Edits to a minibinder against a DUF2793 domain protein

The binder covered a patch of short strands and loops on a DUF2793 domain-containing protein from Phenylobacterium. The patch included a lysine and a histidine close together, a stretch running from two isoleucines through a turn rich in glycine and alanine, and an aspartate just beyond. The structures were all modeled and the outcomes computed, so every effect on binding here is a prediction.

Target sequence, possibly one domain of the protein: MAASTTVFATGSALGVKLGATATSTPAFAALTRFFGNDGHDYLYVKAHGTISSTGTCIIGAAGSASTDSGSAGWTANVPSGAVANQYFFVKRTTLA

Starting binder, 93 residues: SDDESLISLLDIILEAALGGSRAPDEEMVRIVQRLLKEPSEENARRFKEYAKKNYPKYFKNSHDKKDSEKIMKLSPEKLRELIKKILRAREAQ

Modelled complex:
């Protein structure tokens, strides 16, 4: 039995689009965590450089994200990818 | 902005070196500890050269081609300041 430790958007947890396209104006603070109804954790992060739409990412403590094949744990979840300074969601891959 | 890009790059490098999912890069730990204690030109040089040699892929993925040059030109005191900011963010998690 797991206690809920995730911040969901108040009244809109099911309305938060965790597969949203990247934006330059952040909708949430970097490192805001969401639990998706698909059973995966998500983080809202800021691209350091070019991010492919489903690429594996390393996530820094200040909220930066970079493509990184050696740091399995987070996968980009961003249609059409992202470019530097855009904000997007990464999905935790641990349910795999 | 130049500062945002440099913070972003350092954030990723420090996560790769100090992250909890595998053993930390002990040489980077020593280099960072020395730089935090004494922001001398030598300690800053060691950090910059070590990062460029051992974490080159994050420099290549940067959106600003001049990030490598900008990091290399940071004063030792400014470099320590940026690293401290990132380490405080790590402690807050």
């Amino acid at each position: 039995m797991a206690a809920s430790t995730t911040v969901f958007a108040t009244g809109s947890a099911l309305g938060v689009k965790l597969g949203a396209t990247a934006t330059s104006t952040p909708a949430f603070a970097a490192l805001t965590r969401f639990f998706g109804n698909d059973g995966h954790d998500y983080l809202y992060v800021k691209a350091h450089g070019t991010i492919s739409s489903t690429g594996t990412c390393i996530i820094g403590a200040a909220g930066s994200a970079s493509t990184d094949s050696g740091s399995a744990g987070w996968t980009a979840n961003v249609p059409s990818g992202a470019v530097a300074n855009q904000y997007f969601f990464v999905k935790r891959t641990t349910l795999a | 902005s130049d500062d945002e890009s440099l913070i972003s790059l350092l954030d990723i490098i420090l996560e790769a070196a100090l992250g909890g999912s595998r053993a930390p890069d002990e040489e980077m730990v020593r280099i960072v500890q020395r730089l935090l204690k004494e922001p001398s030109e030598e300690n800053a040089r060691r950090f910059k050269e070590y990062a460029k040699k051992n974490y080159p892929k994050y420099f290549k993925n940067s959106h600003d081609k001049k990030d490598s040059e900008k990091i290399m030109k940071l004063s030792p005191e400014k470099l320590r300041e940026l690293i401290k900011k990132i380490l405080r963010a790590r402690e807050a998690q």

The binder's first helix lay across the patch, from the target's Lys46 and His48 to its Ile58 through Ser66 stretch. A binder loop reached the target's Asp68 and Ala84, and the binder's C-terminal end rested on the target's Ala61. Each mutant was made from, and compared with, the best design so far, called the reference. All edits were in the binder.

The first mutant changed serine 5 to asparagine and tyrosine 58 to leucine, and it scored below the reference. Position 5, in the first helix, only grazed the target either way. In the loop, the binder's Tyr58 had packed against the target's Asp68 and hydrogen bonded to it and to His48. Leucine, with no ring or hydroxyl, made only glancing contact, and the neighboring Lys57 lost its salt bridge to the target's Asp68. The tyrosine was the likelier cause, though it was not tested alone.

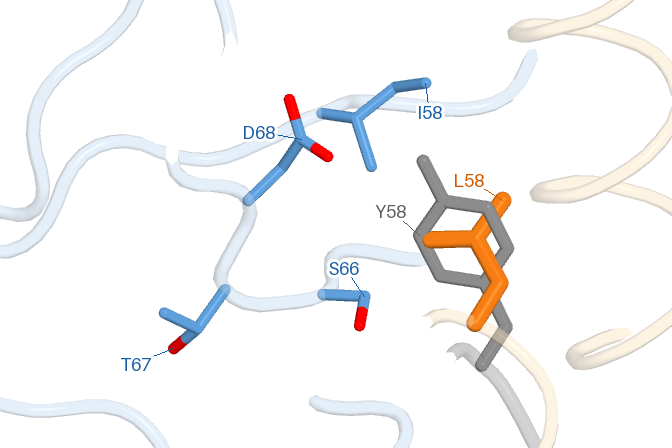
Tyrosine 58 to leucine, with the old side chain in gray, the new one in orange, and the target's Ile58, Ser66, Thr67 and Asp68 in blue. The close-ups each come from a single predicted structure, whose polar contacts are dashed; the text counts only contacts that most of the models share.

Aspartate 67 to arginine, paired with arginine 90 to tyrosine, came out far behind in the prediction. The binder's Asp67, in the fourth helix, had brushed the target's His48, and its Arg90, in the fifth, had packed on the target's Ala61. The mutant could not be placed reliably, leaving it unclear whether the charge reversal or the new ring was responsible.

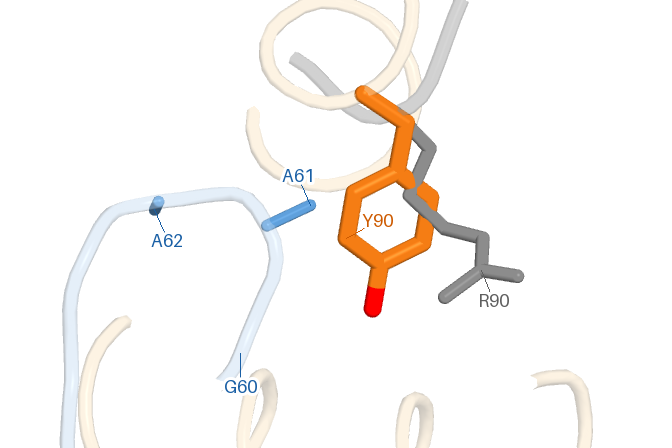
Arginine 90 to tyrosine beside the target's Gly60, Ala61 and Ala62, with the mutant laid onto the earlier design's pose.

With isoleucine 12 to phenylalanine and glutamate 15 to aspartate, the binder was greatly inferior by the score. Both positions lay in the first helix. Ile12 had packed against the target's His48, Ile58 and Ser64 through Ser66, while Glu15 had covered the target's Ile58 through Gly60. No dependable binding mode emerged. A ring may have crowded the first site, or the shorter acid may have fallen short of the second.

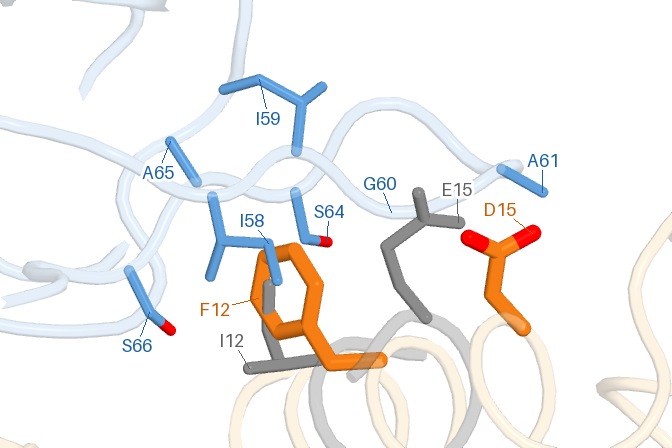
Isoleucine 12 to phenylalanine and glutamate 15 to aspartate, with the target's Ile58 through Ala61 and Ser64 through Ser66.

Another mutant took serine 8 to histidine and alanine 89 to histidine, and scored far below the reference. The binder's Ser8, in the first helix, had hydrogen bonded to the target's His48, and its Ala89, in the fifth, had packed on the target's Ala61. Two small residues became polar rings at once, and the resulting complex was too uncertain to implicate either.

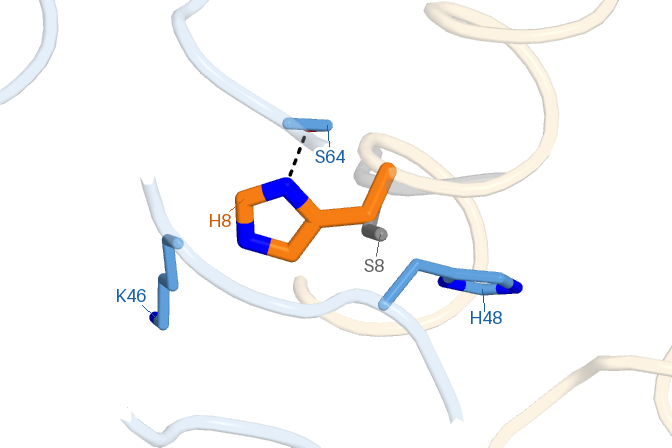
Serine 8 to histidine near the target's Lys46, His48 and Ser64.

Serine 8 to arginine with aspartate 11 to valine fell far behind in the prediction, again without a trustworthy placement. The binder's Asp11, in the first helix, had hydrogen bonded to the target's backbone from Ala61 through Ser64 and to the Ser64 side chain. A carboxylate suits a turn that offers backbone amides, and valine's side chain cannot make such bonds. That loss plausibly mattered, although arginine also brought positive charge near the target's Lys46.

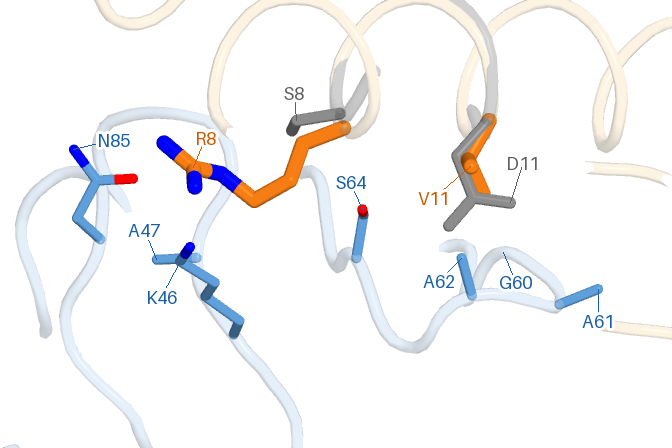
Aspartate 11 to valine and serine 8 to arginine, laid onto the earlier design's pose, near the target's Lys46, Ala47, Gly60 through Ala62 and Ser64.

Changing serine 5 to glutamine and tyrosine 58 to asparagine left the binder far inferior by the score. The modeled complex was unreliable, but the serine had offered little contact to lose, whereas asparagine probably lacked the tyrosine's reach to the target's Asp68. Both replacements of the tyrosine had fared badly, each alongside an edit at position 5.

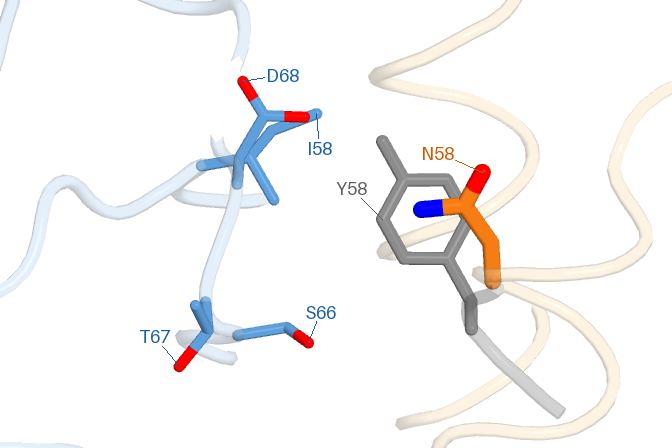
Tyrosine 58 to asparagine, with the target's Ile58, Ser66, Thr67 and Asp68.

Alanine 89 to leucine, made alone, scored about level with the reference. Leucine kept the contact with the target's Ala61 and extended it to Ala62. There was evidently room for a larger aliphatic group, but no predicted reward, and the starting design remained the reference.

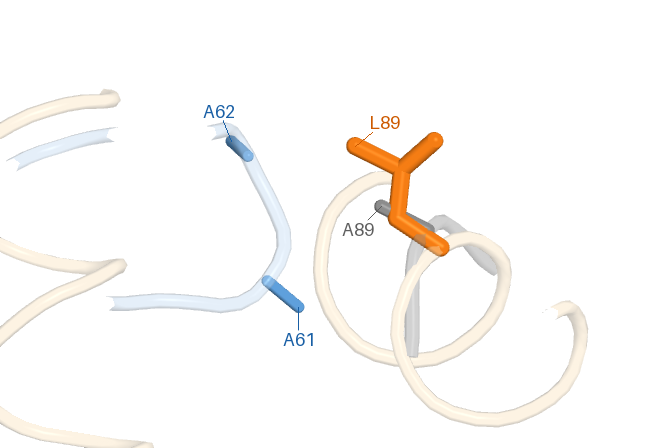
Alanine 89 to leucine beside the target's Ala61 and Ala62.

Serine 8 to methionine, also alone, came out ahead in the prediction. Methionine gave up the serine's hydrogen bond to the target's His48 and packed against Lys46, Ala47, His48 and Ser64. The binder's Tyr58 gained contact with the target's Ile58 and lost its backbone hydrogen bond to His48. A flexible, nonpolar chain apparently filled space that serine had left open, something histidine and arginine may have been too rigid or polar to do. This mutant became the reference.

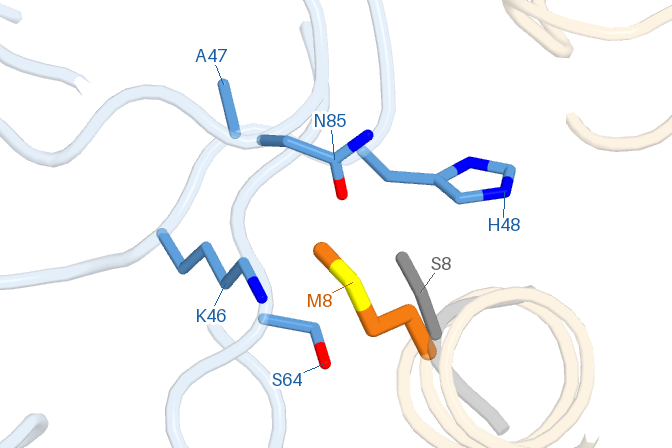
Serine 8 to methionine among the target's Lys46, Ala47, His48, Ser64 and Asn85.

One helical turn along, isoleucine 12 to methionine scored far below the new reference. Isoleucine had packed against the target's Ile58 and Ser64 through Ser66, and methionine yielded no convincing complex. This single edit preserved hydrophobicity, so together with the phenylalanine result it suggested that the site needed isoleucine's compact, branched shape.

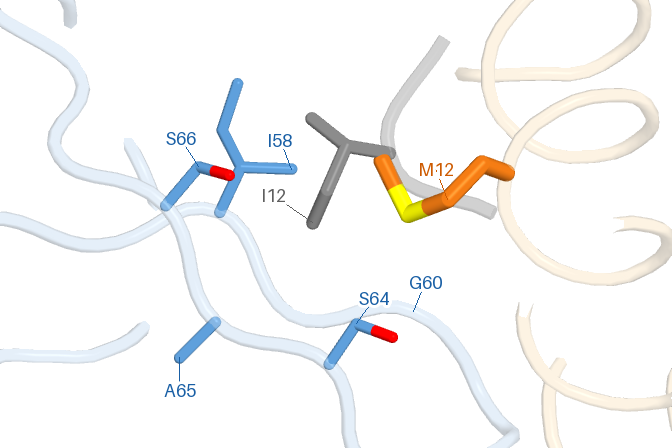
Isoleucine 12 to methionine, with the target's Ile58, Gly60, Ser64, Ala65 and Ser66.

The pair aspartate 11 to isoleucine and glutamine 93 to tryptophan was much inferior by the score. The binder's terminal Gln93 had packed on the target's Ala61 and hydrogen bonded to its backbone. The mutant's placement was uncertain and the edits could not be separated, but like valine, isoleucine removed the carboxylate that had held the target's turn.

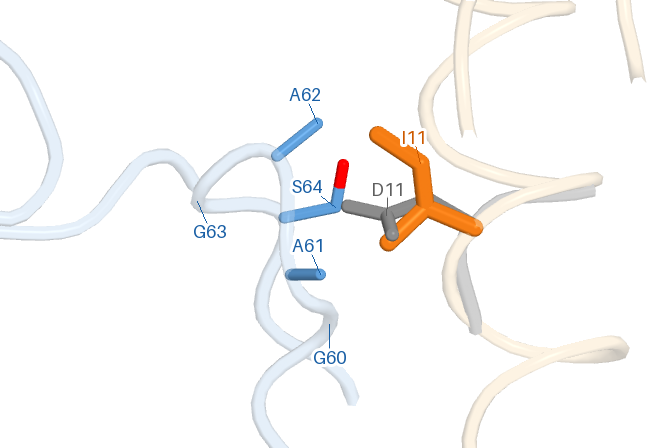
Aspartate 11 to isoleucine at the target's Gly60 through Ser64, with the mutant laid onto the earlier design's pose.

Isoleucine 7 to phenylalanine together with histidine 63 to asparagine scored above the reference. In the first helix, Ile7 had made no consistent contact, whereas phenylalanine packed on the target's Ala62. In the loop, the binder traded histidine's packing on the target's Ala84 for a hydrogen bond from asparagine to the target's Thr50. Either the added nonpolar cover or the new bond could have helped, and both edits were carried forward.

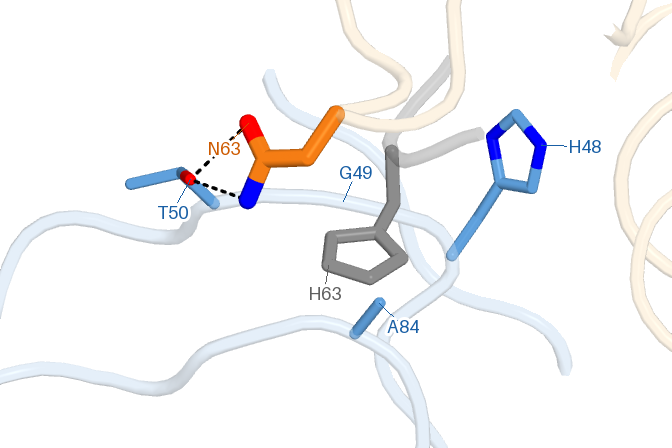
Histidine 63 to asparagine near the target's His48, Gly49, Thr50 and Ala84.

The mutant with serine 62 to glutamate and methionine 72 to glutamate was superior by the score. The binder's Ser62 had only skimmed the target's His48, but glutamate packed on the target's Gly49 and Thr50 and hydrogen bonded to the threonine's backbone and side chain. Elsewhere in the loop, Lys60 came to rest on the target's His48, and Asn61 lost its bonds to the target's Ser66 and Thr67. Position 72, in the fourth helix, had no lasting target contact before or after. Neither edit was tested separately, and both entered the reference.

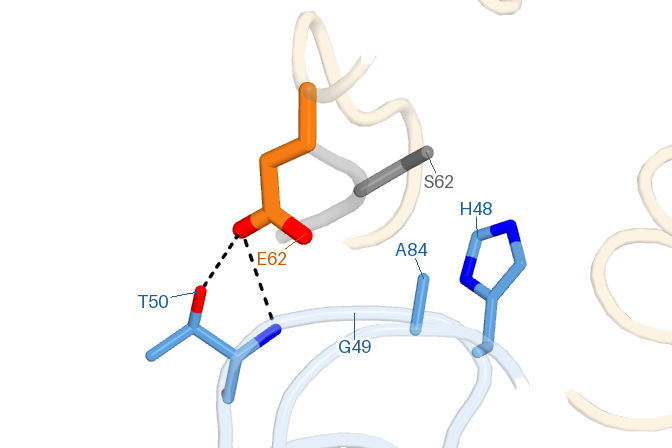
Serine 62 to glutamate near the target's His48, Gly49, Thr50 and Ala84, with the old binder laid onto the new pose.

Glutamate 62 to aspartate came out roughly even in the prediction and was not kept. The shorter acid scarcely reached the target's Thr50. The binder's Tyr58 regained its backbone bond to the target's His48, while its Leu9 lost contact there. The glutamate's hydrogen bonds therefore seemed dispensable.

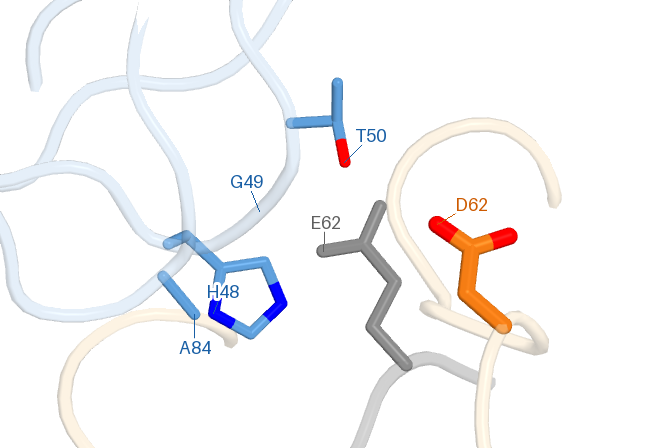
Glutamate 62 to aspartate, with the target's His48, Gly49, Thr50 and Ala84.

Methionine 8 to phenylalanine, combined with alanine 89 to glycine, scored far below the reference and gave no credible complex. A rigid ring may not have fitted where methionine lay along the target's Lys46 through His48, consistent with the histidine result. Glycine, however, also removed a methyl group from the target's Ala61 and Ala62 and could have loosened the binder's fifth helix.

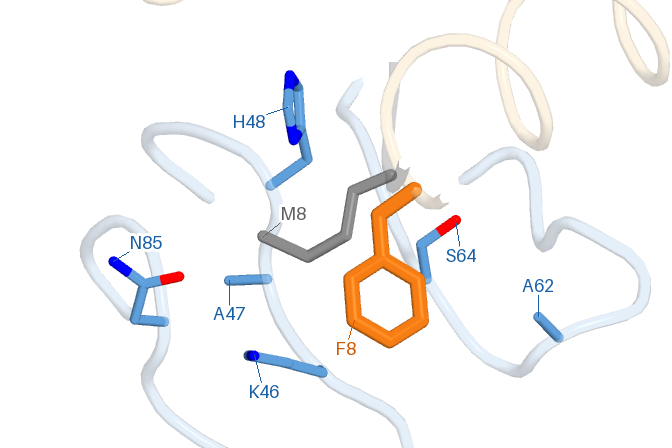
Methionine 8 to phenylalanine among the target's Lys46, Ala47, His48, Ala62, Ser64 and Asn85.

Glutamate 62 to isoleucine was about equal by the score, and the glutamate stayed. Isoleucine packed on the target's His48 and Ala84 in place of the bonds to Thr50. With three different side chains faring alike, this position looked permissive, and those bonds were a poor explanation for the earlier gain.

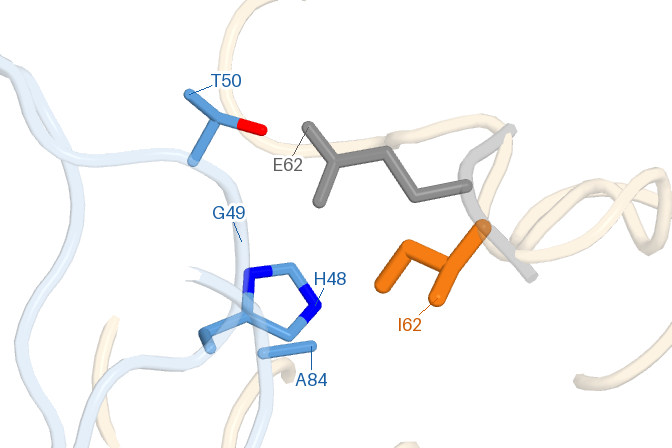
Glutamate 62 to isoleucine beside the target's His48, Gly49, Thr50 and Ala84.

Serine 5 to histidine scored much the same as the reference and was not adopted. Histidine turned a faint touch on the target's His48 into packing and a hydrogen bond. The contacts did not explain why this brought no predicted benefit.

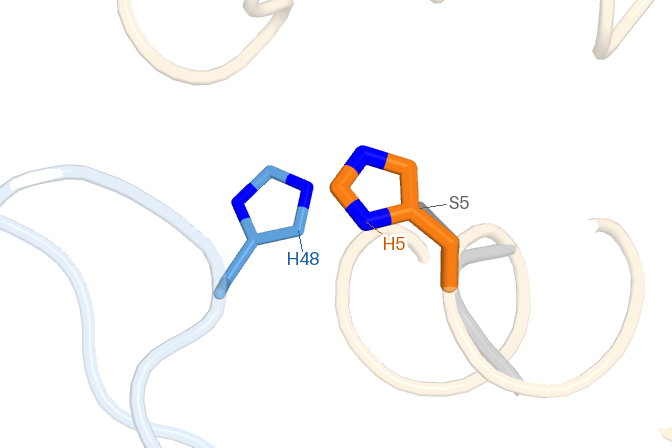
Serine 5 to histidine next to the target's His48.

Lysine 57 to serine left the prediction essentially unchanged, and the reference stood. The binder lost its salt bridge to the target's Asp68, along with Tyr58's packing on that residue. The bridge apparently contributed little, as is common for charge pairs exposed to water.

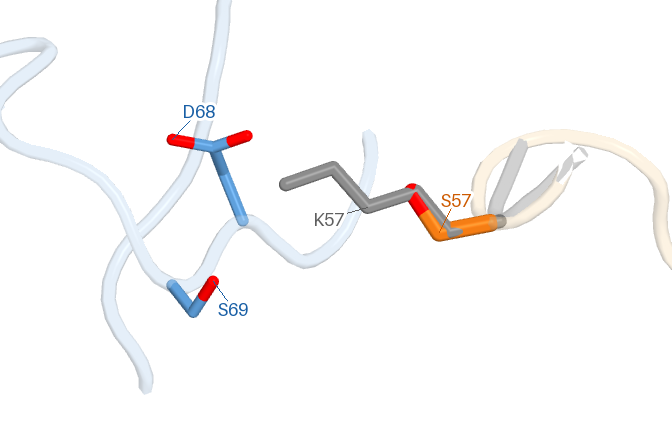
Lysine 57 to serine near the target's Asp68 and Ser69.

Phenylalanine 7 to glutamate with glutamate 15 to proline came out far behind in the prediction. Position 7 lost the target's Ala62, and proline merely grazed the target's Gly60 where Glu15 had covered both Ile58 and Gly60. The binder's Met8, Ile12 and Glu62 also lost contact with the target's Ala47, His48 and Gly49, respectively. Proline may have distorted the first helix, but its effect could not be separated from the loss of the ring.

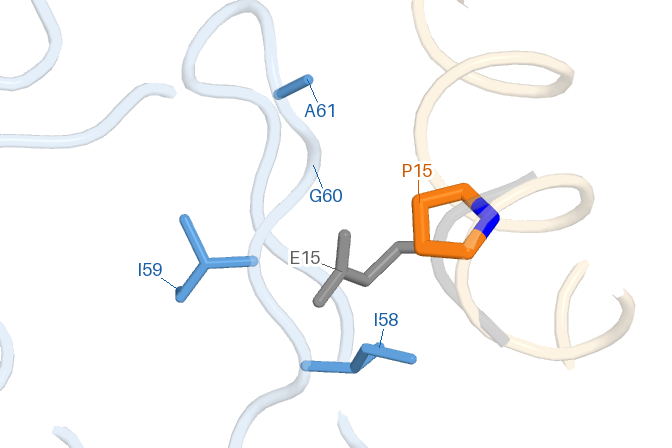
Glutamate 15 to proline, with the target's Ile58, Ile59, Gly60 and Ala61.

The best design carried five edits: isoleucine 7 to phenylalanine, serine 8 to methionine, serine 62 to glutamate, histidine 63 to asparagine and methionine 72 to glutamate. It scored far above the starting design, with a confidently predicted interface. In that model the binder's Asp67 hydrogen bonded to the target's His48, while Asn63 no longer made a steady contact.

Final binder: SDDESLFMLLDIILEAALGGSRAPDEEMVRIVQRLLKEPSEENARRFKEYAKKNYPKYFKNENDKKDSEKIEKLSPEKLRELIKKILRAREAQ

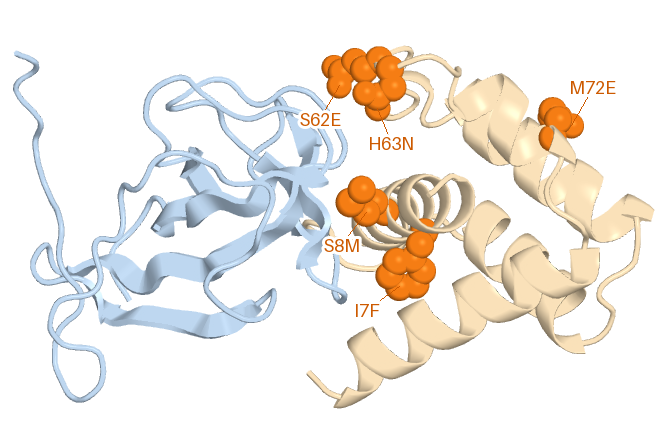
The whole final complex, with the target in pale blue, the binder in pale orange and the side chains that differ from the start as orange spheres.

The predictions favored an interface carried by the binder's first helix. The firmest evidence, from single edits, was for flexible, nonpolar methionine at position 8 against the target's Lys46 through His48, and branched isoleucine at 12 against its Ser64 through Ser66. Paired edits supported aspartate at 11 for the backbone of the target's turn, phenylalanine at 7 over its Ala62, glutamate at 15 across its Ile58 and Gly60, and tyrosine at 58 reaching its Asp68. Binder positions 5, 57, 62 and 89 each tolerated at least one change without gain. The predictions argued against methionine at 12 and, less directly, against rings at 8 or 12, arginine at 8, nonpolar residues at 11, proline or a shorter acid at 15, and smaller side chains at 58.